Student: Which surface of the target, a DUF386 domain-containing protein from Flavobacteriaceae, does this minibinder cover?

Tutor: Mostly strands and neighbouring loops, where aromatic side chains lie among charged ones. The structures and every gain or loss in binding come from computation, with no measurement to confirm them.

Student: The target sequence is: MVLDTLKNCDTYSKLHHRMEAAFQFLQKEDLQQIDEGTYEIDGKDCFAIVMAYTTKPKESGFSEAHYKYIDIHYTISGSEKVGVATLEKQQPTEVNKEKDYAFYNCKTQDFILPEGSFMVLFPQDIHQTGIQIEGPKSLKKVVVKVNVQ

The starting binder is: MEEIVERLLKEYPASESAYFRKMLVKQLKEAGLLEDAVEFIEENGVDKYGYEFVYEELKEAIAAQ

Computed backbone of the complex, before any changes:
Amino acid sequence: MVLDTLKNCDTYSKLHHRMEAAFQFLQKEDLQQIDEGTYEIDGKDCFAIVMAYTTKPKESGFSEAHYKYIDIHYTISGSEKVGVATLEKQQPTEVNKEKDYAFYNCKTQDFILPEGSFMVLFPQDIHQTGIQIEGPKSLKKVVVKVNVQ
Amino acid sequence: MEEIVERLLKEYPASESAYFRKMLVKQLKEAGLLEDAVEFIEENGVDKYGYEFVYEELKEAIAAQ
Repeated sequence: MVLDTLKNCDTYSKLHHRMEAAFQFLQKEDLQQIDEGTYEIDGKDCFAIVMAYTTKPKESGFSEAHYKYIDIHYTISGSEKVGVATLEKQQPTEVNKEKDYAFYNCKTQDFILPEGSFMVLFPQDIHQTGIQIEGPKSLKKVVVKVNVQ
Repeated sequence: MEEIVERLLKEYPASESAYFRKMLVKQLKEAGLLEDAVEFIEENGVDKYGYEFVYEELKEAIAAQ
């Protein structure tokens, strides 16, 4: 797991051969006005999902991990907590490899992901997004999906 | 009831995220609104606002009760 501000993204550009393209998408000048939806960067191998939602209590949700993609979560506006745990012996409650998820009910450590910061989540990073800091708040974010291959 | 269902259906980016789709179904189940949500979607169009993704999961959740 990586947590840093976007200005430092070059430190991580060698984590994967598409990481530079992923960060270039996040550095677009018009990102603040981007509409919700899915945007191709390199076909199915790299794409961005722009979404908005309201944060909720941690106990109302659950955690997930992905098999086929690295996630880059970037907060455009607002803020959320993200709960993270390294996958070791935790048993999933549901698996769907075709849709690229496994869900978990396990303990996680919370990190604040504020506006202008990103988090890189690898397949071993169990995570729960959308956790409220001080009650329900709206946010807008990008998730860039980078195929692990 | 319809107002609550419509608000929940719009609050989650369920068309874009399996996680949030699962969260939406859980919220509707806990509120006792699974059947109401199916009825709302059928009346307003299954393919409207990305409802086709959540519609099948709602029907599965009803069947599993």

Where do they meet?

Tutor: Binder P13, in a loop, rests on target Y53. From the binder's second helix, A18 touches Y101, Y19 lies against F62 and F103, and K22 touches F103 and forms a salt bridge with E94. Each variant is compared with the incumbent, the best design so far.

Student: Take F to G at position 53, in the binder's fourth helix, with no steady target contact. Is it worth pursuing?

Tutor: Not for binding, which is predicted to be about unchanged, so the incumbent stays. Glycine makes no steady contact either, though the pose shifts and Y19 leaves target F103.

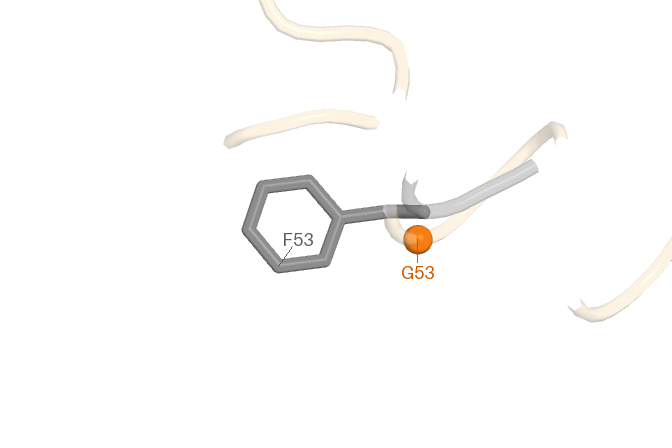
F to G at position 53, with no target residue near enough to draw; close-ups show old side chains gray, new ones orange and target residues blue. Throughout, dashed lines are the polar contacts of just the one model drawn; the text counts only contacts that most of the models share.

Student: Is E to R at position 11 with A to I at position 18 neutral? E11, in the first helix, grazes target K56, and A18 touches Y101.

Tutor: No, it is predicted to be highly detrimental, and no reliable pose emerges. Arginine may repel K56, or isoleucine may crowd Y101.

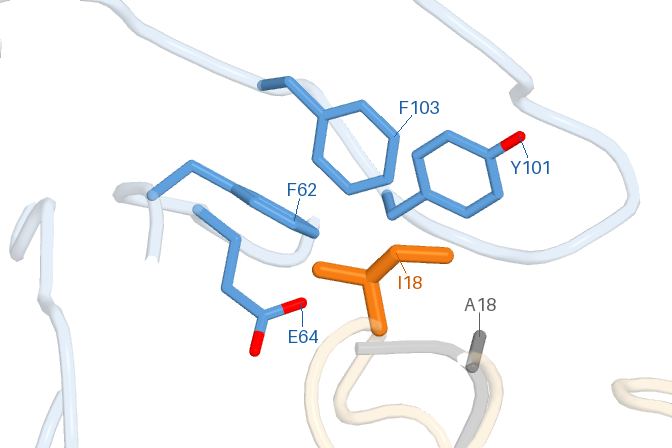
A to I at position 18, near target F62, E64, Y101 and F103.

Student: After E to R at position 11 with E to S at position 16, a loop residue without steady contact, how well does it bind?

Tutor: Probably less well, and its placement is uncertain. The recurring arginine is suspect, but never appears alone.

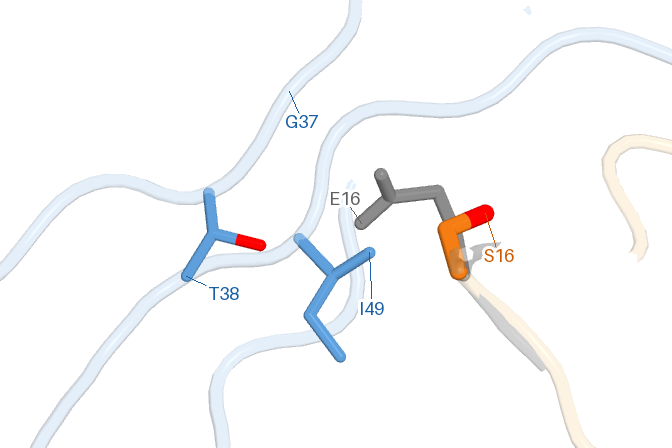
E to S at position 16, overlaid on the incumbent's pose near target G37, T38 and I49.

Student: Is P to V at position 13 with R to L at position 21 worth pursuing? P13 touches target Y53; R21 has no steady partner.

Tutor: No, predicted binding is far worse, with no dependable pose. Proline's rigidity may shape the loop, though either mutation could be responsible.

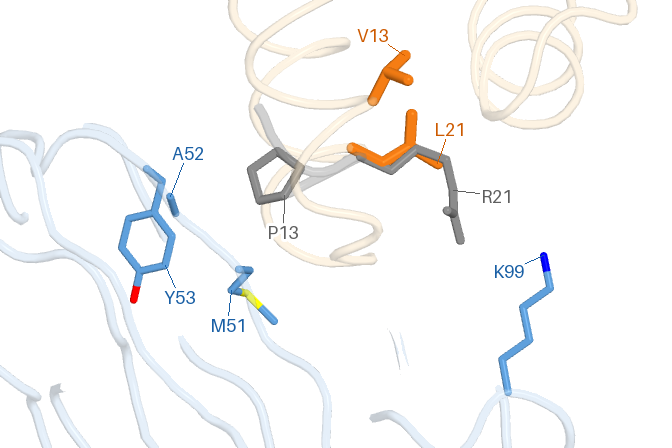
P to V at position 13 and R to L at position 21, overlaid on the incumbent's pose near target M51, Y53 and K99.

Student: Is A to L at position 18, against target Y101, neutral by itself?

Tutor: No, it is predicted to be very damaging, and the binder finds no convincing placement. Together with the isoleucine variant, this suggests there is little room here.

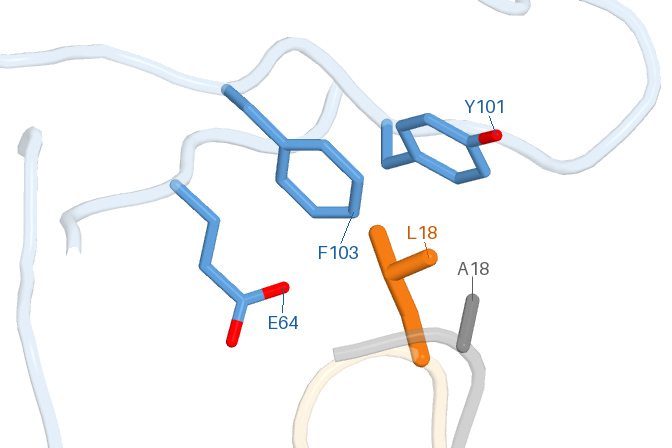
A to L at position 18, overlaid on the incumbent's pose near target E64, Y101 and F103.

Student: Y19 lies against target F62 and F103. After Y to K at position 19, how well does it bind?

Tutor: Probably better, and this becomes the incumbent. The pose shifts: K19 touches F62 and Q128 and hydrogen-bonds to the backbone of T129, while its own backbone bonds to E64. Binder S15 gains I49 and M23 gains E59. A slender, flexible chain may seat the helix better than a ring does.

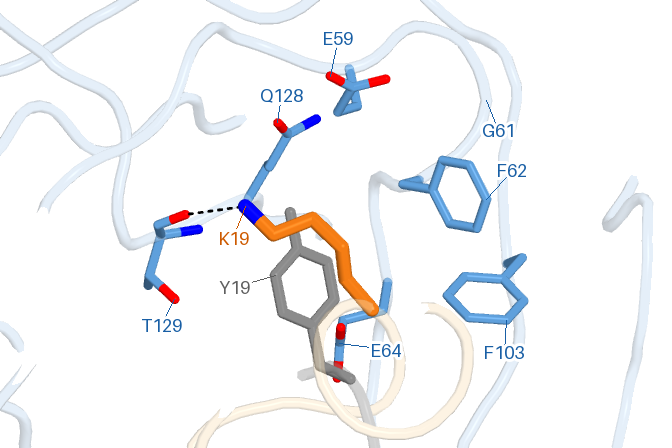
Y to K at position 19, near target F62, E64, Q128 and T129.

Student: Is E to D at position 16 with F to I at position 53 worth pursuing? E16 now touches target M51, hydrogen-bonds to Y53 and T129, and pairs with K141, close to E80. Binder F53 touches I49.

Tutor: No, it is predicted to bind worse. D16 pairs with K145 instead, near the like charge of D71, and I53 moves to K99. Aspartate may be too short to keep glutamate's partners.

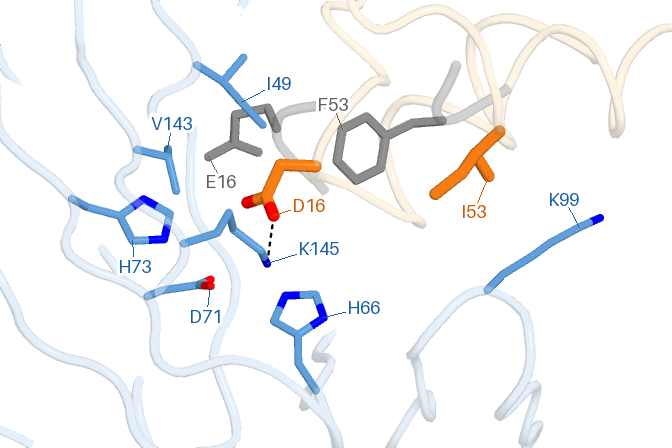
E to D at position 16 and F to I at position 53, near target I49, D71, K99 and K145.

Student: Is Y to T at position 49 with E to W at position 57 neutral? Y49, in a loop, brushes target E36 and G37; E57, in the fourth helix, brushes K99.

Tutor: No, the prediction is detrimental. T49 remains marginal, and W57 settles against K99 and Y101. But S15 loses I49, K19 loses Q128 and F20 loses Y53, so the new packing may come at the central interface's expense.

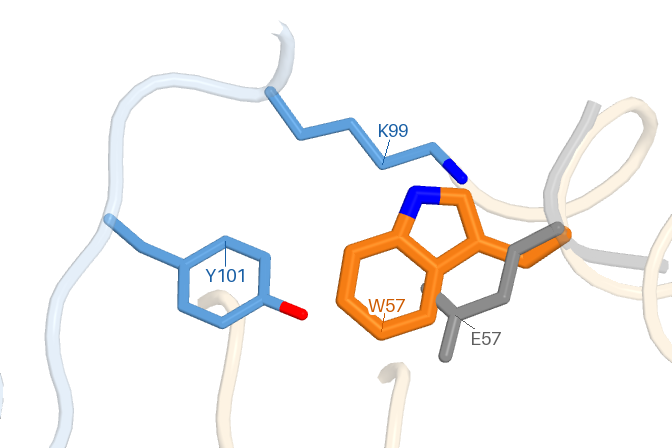
E to W at position 57, near target K99 and Y101.

Student: After K to I at position 19 with Y to G at position 49, how well does it bind? K19 reaches target F62, E64, Q128 and T129; Y49 is peripheral.

Tutor: Probably less well. I19 touches F62 and F103 but loses lysine's hydrogen bonds, and Y12 leaves K56, while G49 stays peripheral. A branched chain may fit poorly, or glycine may loosen its loop.

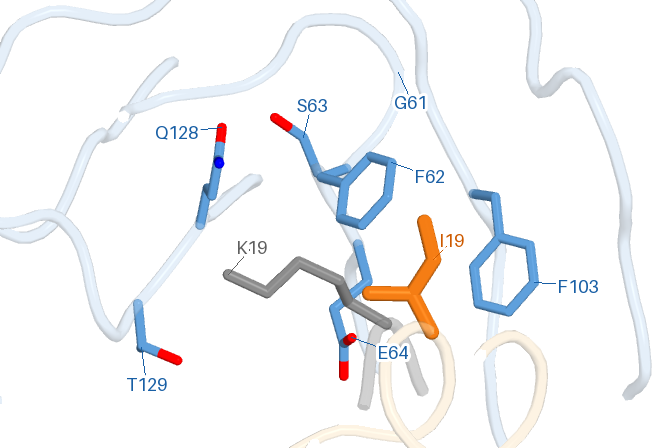
K to I at position 19, near target F62, E64, F103 and Q128.

Student: Is E to V at position 16 with K to R at position 19 worth pursuing? E16 has its salt bridge to target K141, and K19 its hydrogen bonds.

Tutor: Yes, predicted binding improves, and both mutations carry forward. V16 keeps the packing on M51 and Y53, R19 keeps lysine's contacts and pairs with E59, and M23 moves onto F62. Either the new salt bridge or removing an acid near E80 could help.

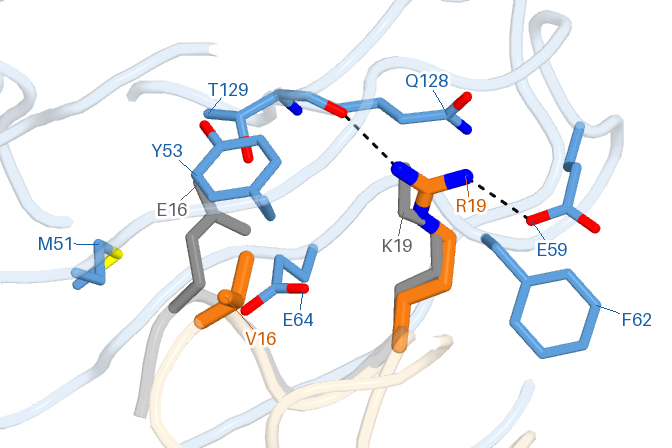
E to V at position 16 and K to R at position 19, near target M51, Y53, E59 and F62.

Student: Is A to S at position 18 with M to E at position 23 neutral? A18 touches target Y101 and F103; M23, on the same helix, touches F62.

Tutor: No, a large loss is predicted. S18 keeps both rings, but E23 has no steady contact, and R19 loses Q128 and T129. Trading methionine's nonpolar cover of F62 for a charge is a plausible cause.

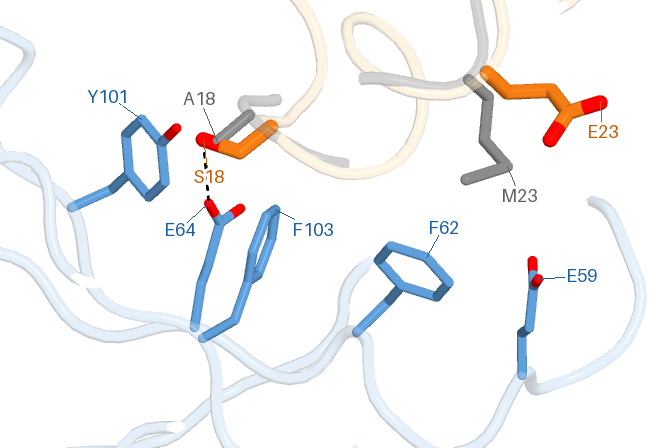
A to S at position 18 and M to E at position 23, near target F62, Y101 and F103.

Student: After V to W at position 16 with F to L at position 20, how well does it bind? V16 touches target M51 and Y53; F20, in the second helix, touches Y53 and K56.

Tutor: Probably far less well, with no trustworthy pose. Tryptophan may overfill its space, or leucine may cover Y53 poorly.

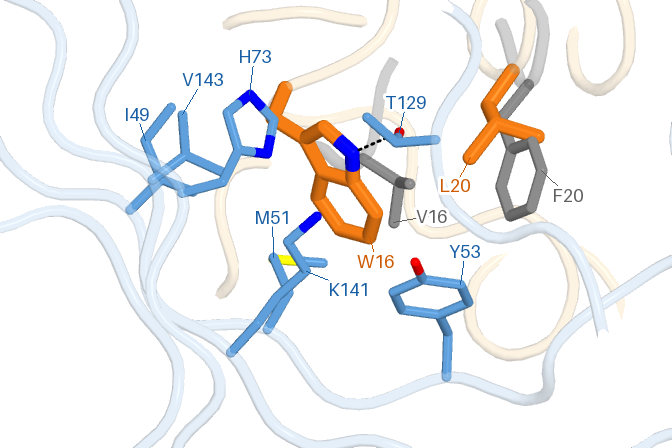
V to W at position 16 and F to L at position 20, near target M51, Y53 and K141.

Student: Is Y to W at position 12 with R to M at position 19 worth pursuing? Y12, in the loop, lies on target K56; R19 bonds to E59, E64 and T129.

Tutor: Yes, it is predicted to bind better and becomes the incumbent. W12 stays on K56. M19 touches G61 and F62 and keeps the backbone bond to E64, so positive charge seems dispensable there. The broader ring or methionine's fit could explain the gain.

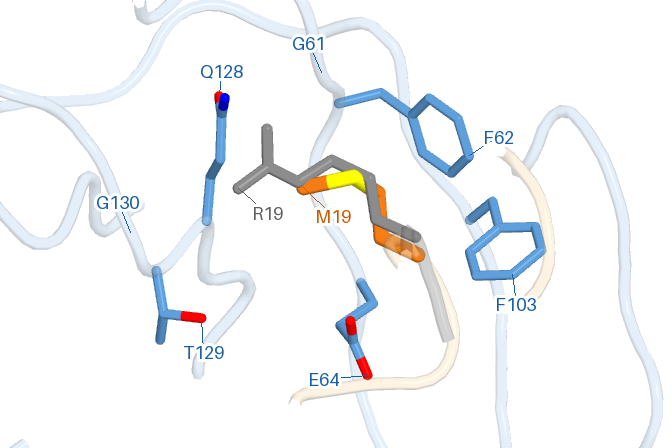
R to M at position 19, near target G61, F62 and E64.

Student: Is W to K at position 12 with S to Y at position 15 neutral? W12 covers target K56, while S15, also in the loop, skims I49 and M51.

Tutor: No, it is predicted to be severely detrimental, and the pose is unreliable. Lysine may repel K56, and tyrosine may be too bulky.

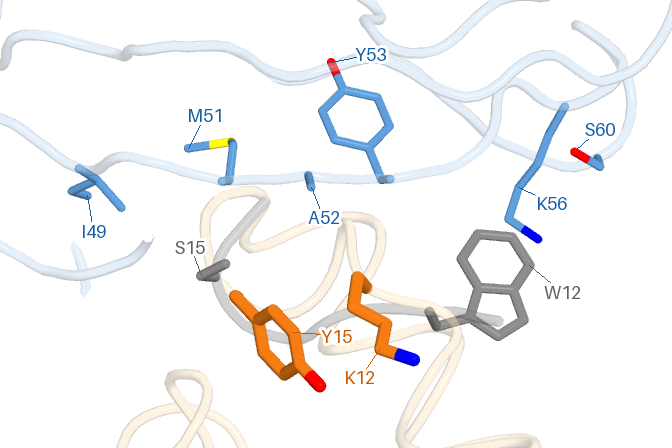
W to K at position 12 and S to Y at position 15, overlaid on the incumbent's pose near target I49, M51 and K56.

Student: After W to K at position 12 with V to E at position 16, replacing the residues on target K56, M51 and Y53, how well does it bind?

Tutor: Probably far less well, again without a credible pose. Earlier incumbents tolerate E16, so suspicion falls on the recurring K12, though it is never isolated.

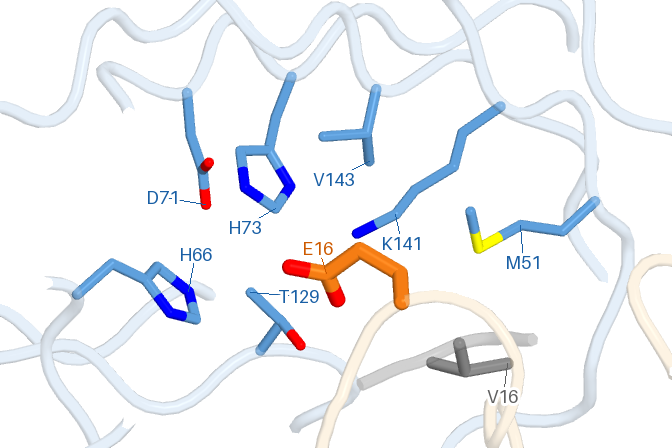
V to E at position 16, near target M51, T129 and K141.

Student: Is F to N at position 20, against target Y53 and K56, worth pursuing?

Tutor: No, predicted binding weakens. N20 makes no steady contact, and P13 also loses Y53. The ring probably both covers that patch and steadies the neighbouring loop.

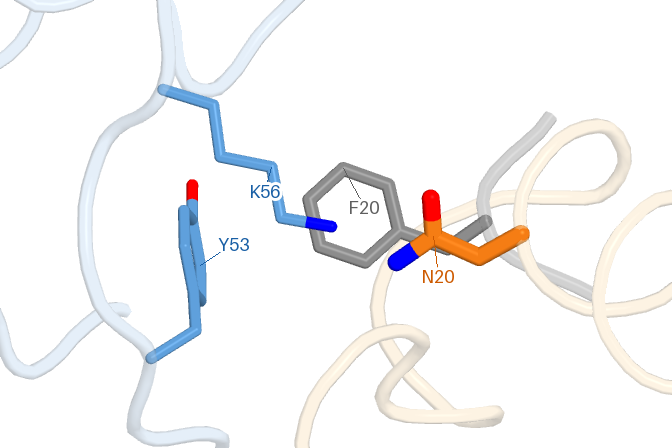
F to N at position 20, near target Y53 and K56.

Student: Is S to M at position 15, which skims target I49 and M51, neutral?

Tutor: Yes, it is predicted to be neutral, so serine stays. M15 nestles against both residues, and the contacts don't explain why that brings no gain.

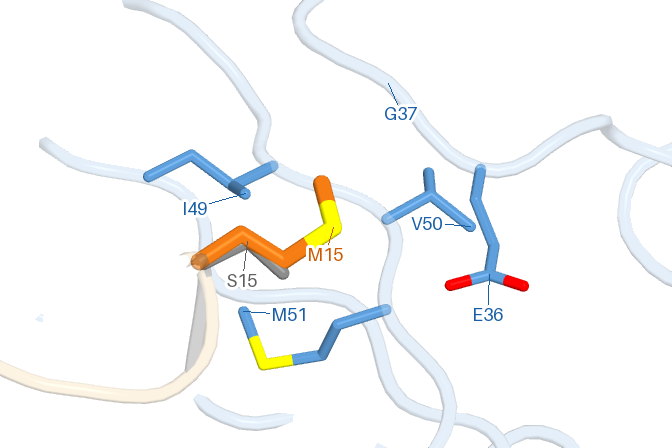
S to M at position 15, near target I49 and M51.

Student: After E to D at position 11 with F to I at position 53, how well does it bind? E11 now has a salt bridge and a backbone hydrogen bond to target K56; binder F53 touches I49.

Tutor: Probably far less well. D11 keeps only the backbone bond, and I53 has no steady contact. Both replacements are shorter, so lost reach may matter at either site.

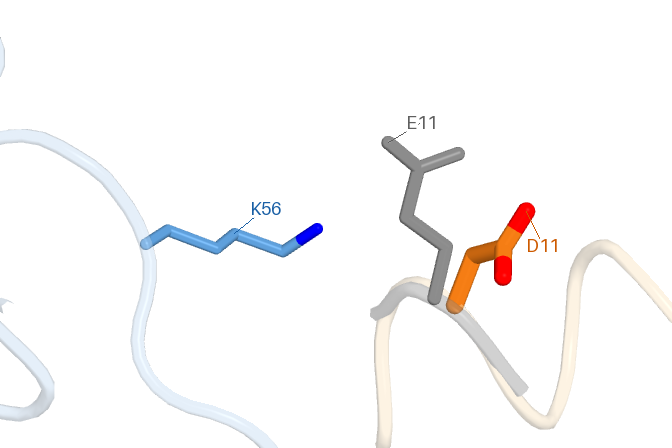
E to D at position 11, near target K56.

Student: Which design is best overall?

Tutor: The one carrying W12, V16 and M19, with a confidently modelled interface and far better predicted binding than the start. Its sequence is: MEEIVERLLKEWPASVSAMFRKMLVKQLKEAGLLEDAVEFIEENGVDKYGYEFVYEELKEAIAAQ

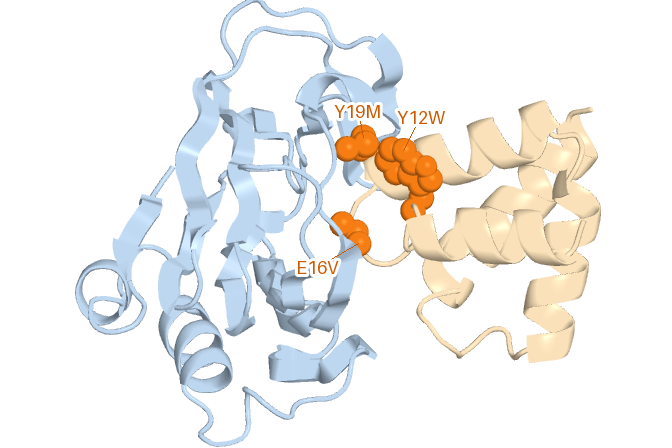
The final complex, with the target pale blue, the binder pale orange and side chains that differ from the start as orange spheres.

Student: What does this target want from a binder?

Tutor: The predictions favor glutamate at binder position 11 and an aromatic ring at 12, both against target K56. Around target M51 and Y53, they favor P13, a compact V16 and the ring of F20. Position 18 should stay small against Y101 and F103, while a long, flexible side chain at 19 lies on F62, flanked by M23, with its backbone bonded to E64. K22 pairs with E94, and binder F53 and E60 reach I49 and K99.

The clearest predicted penalties come from bulk at 18 and a small polar residue at 20. Positive charge at 11 or 12, an acid at 23 and isoleucine at 53 also look unfavorable, though that evidence comes only from paired mutations.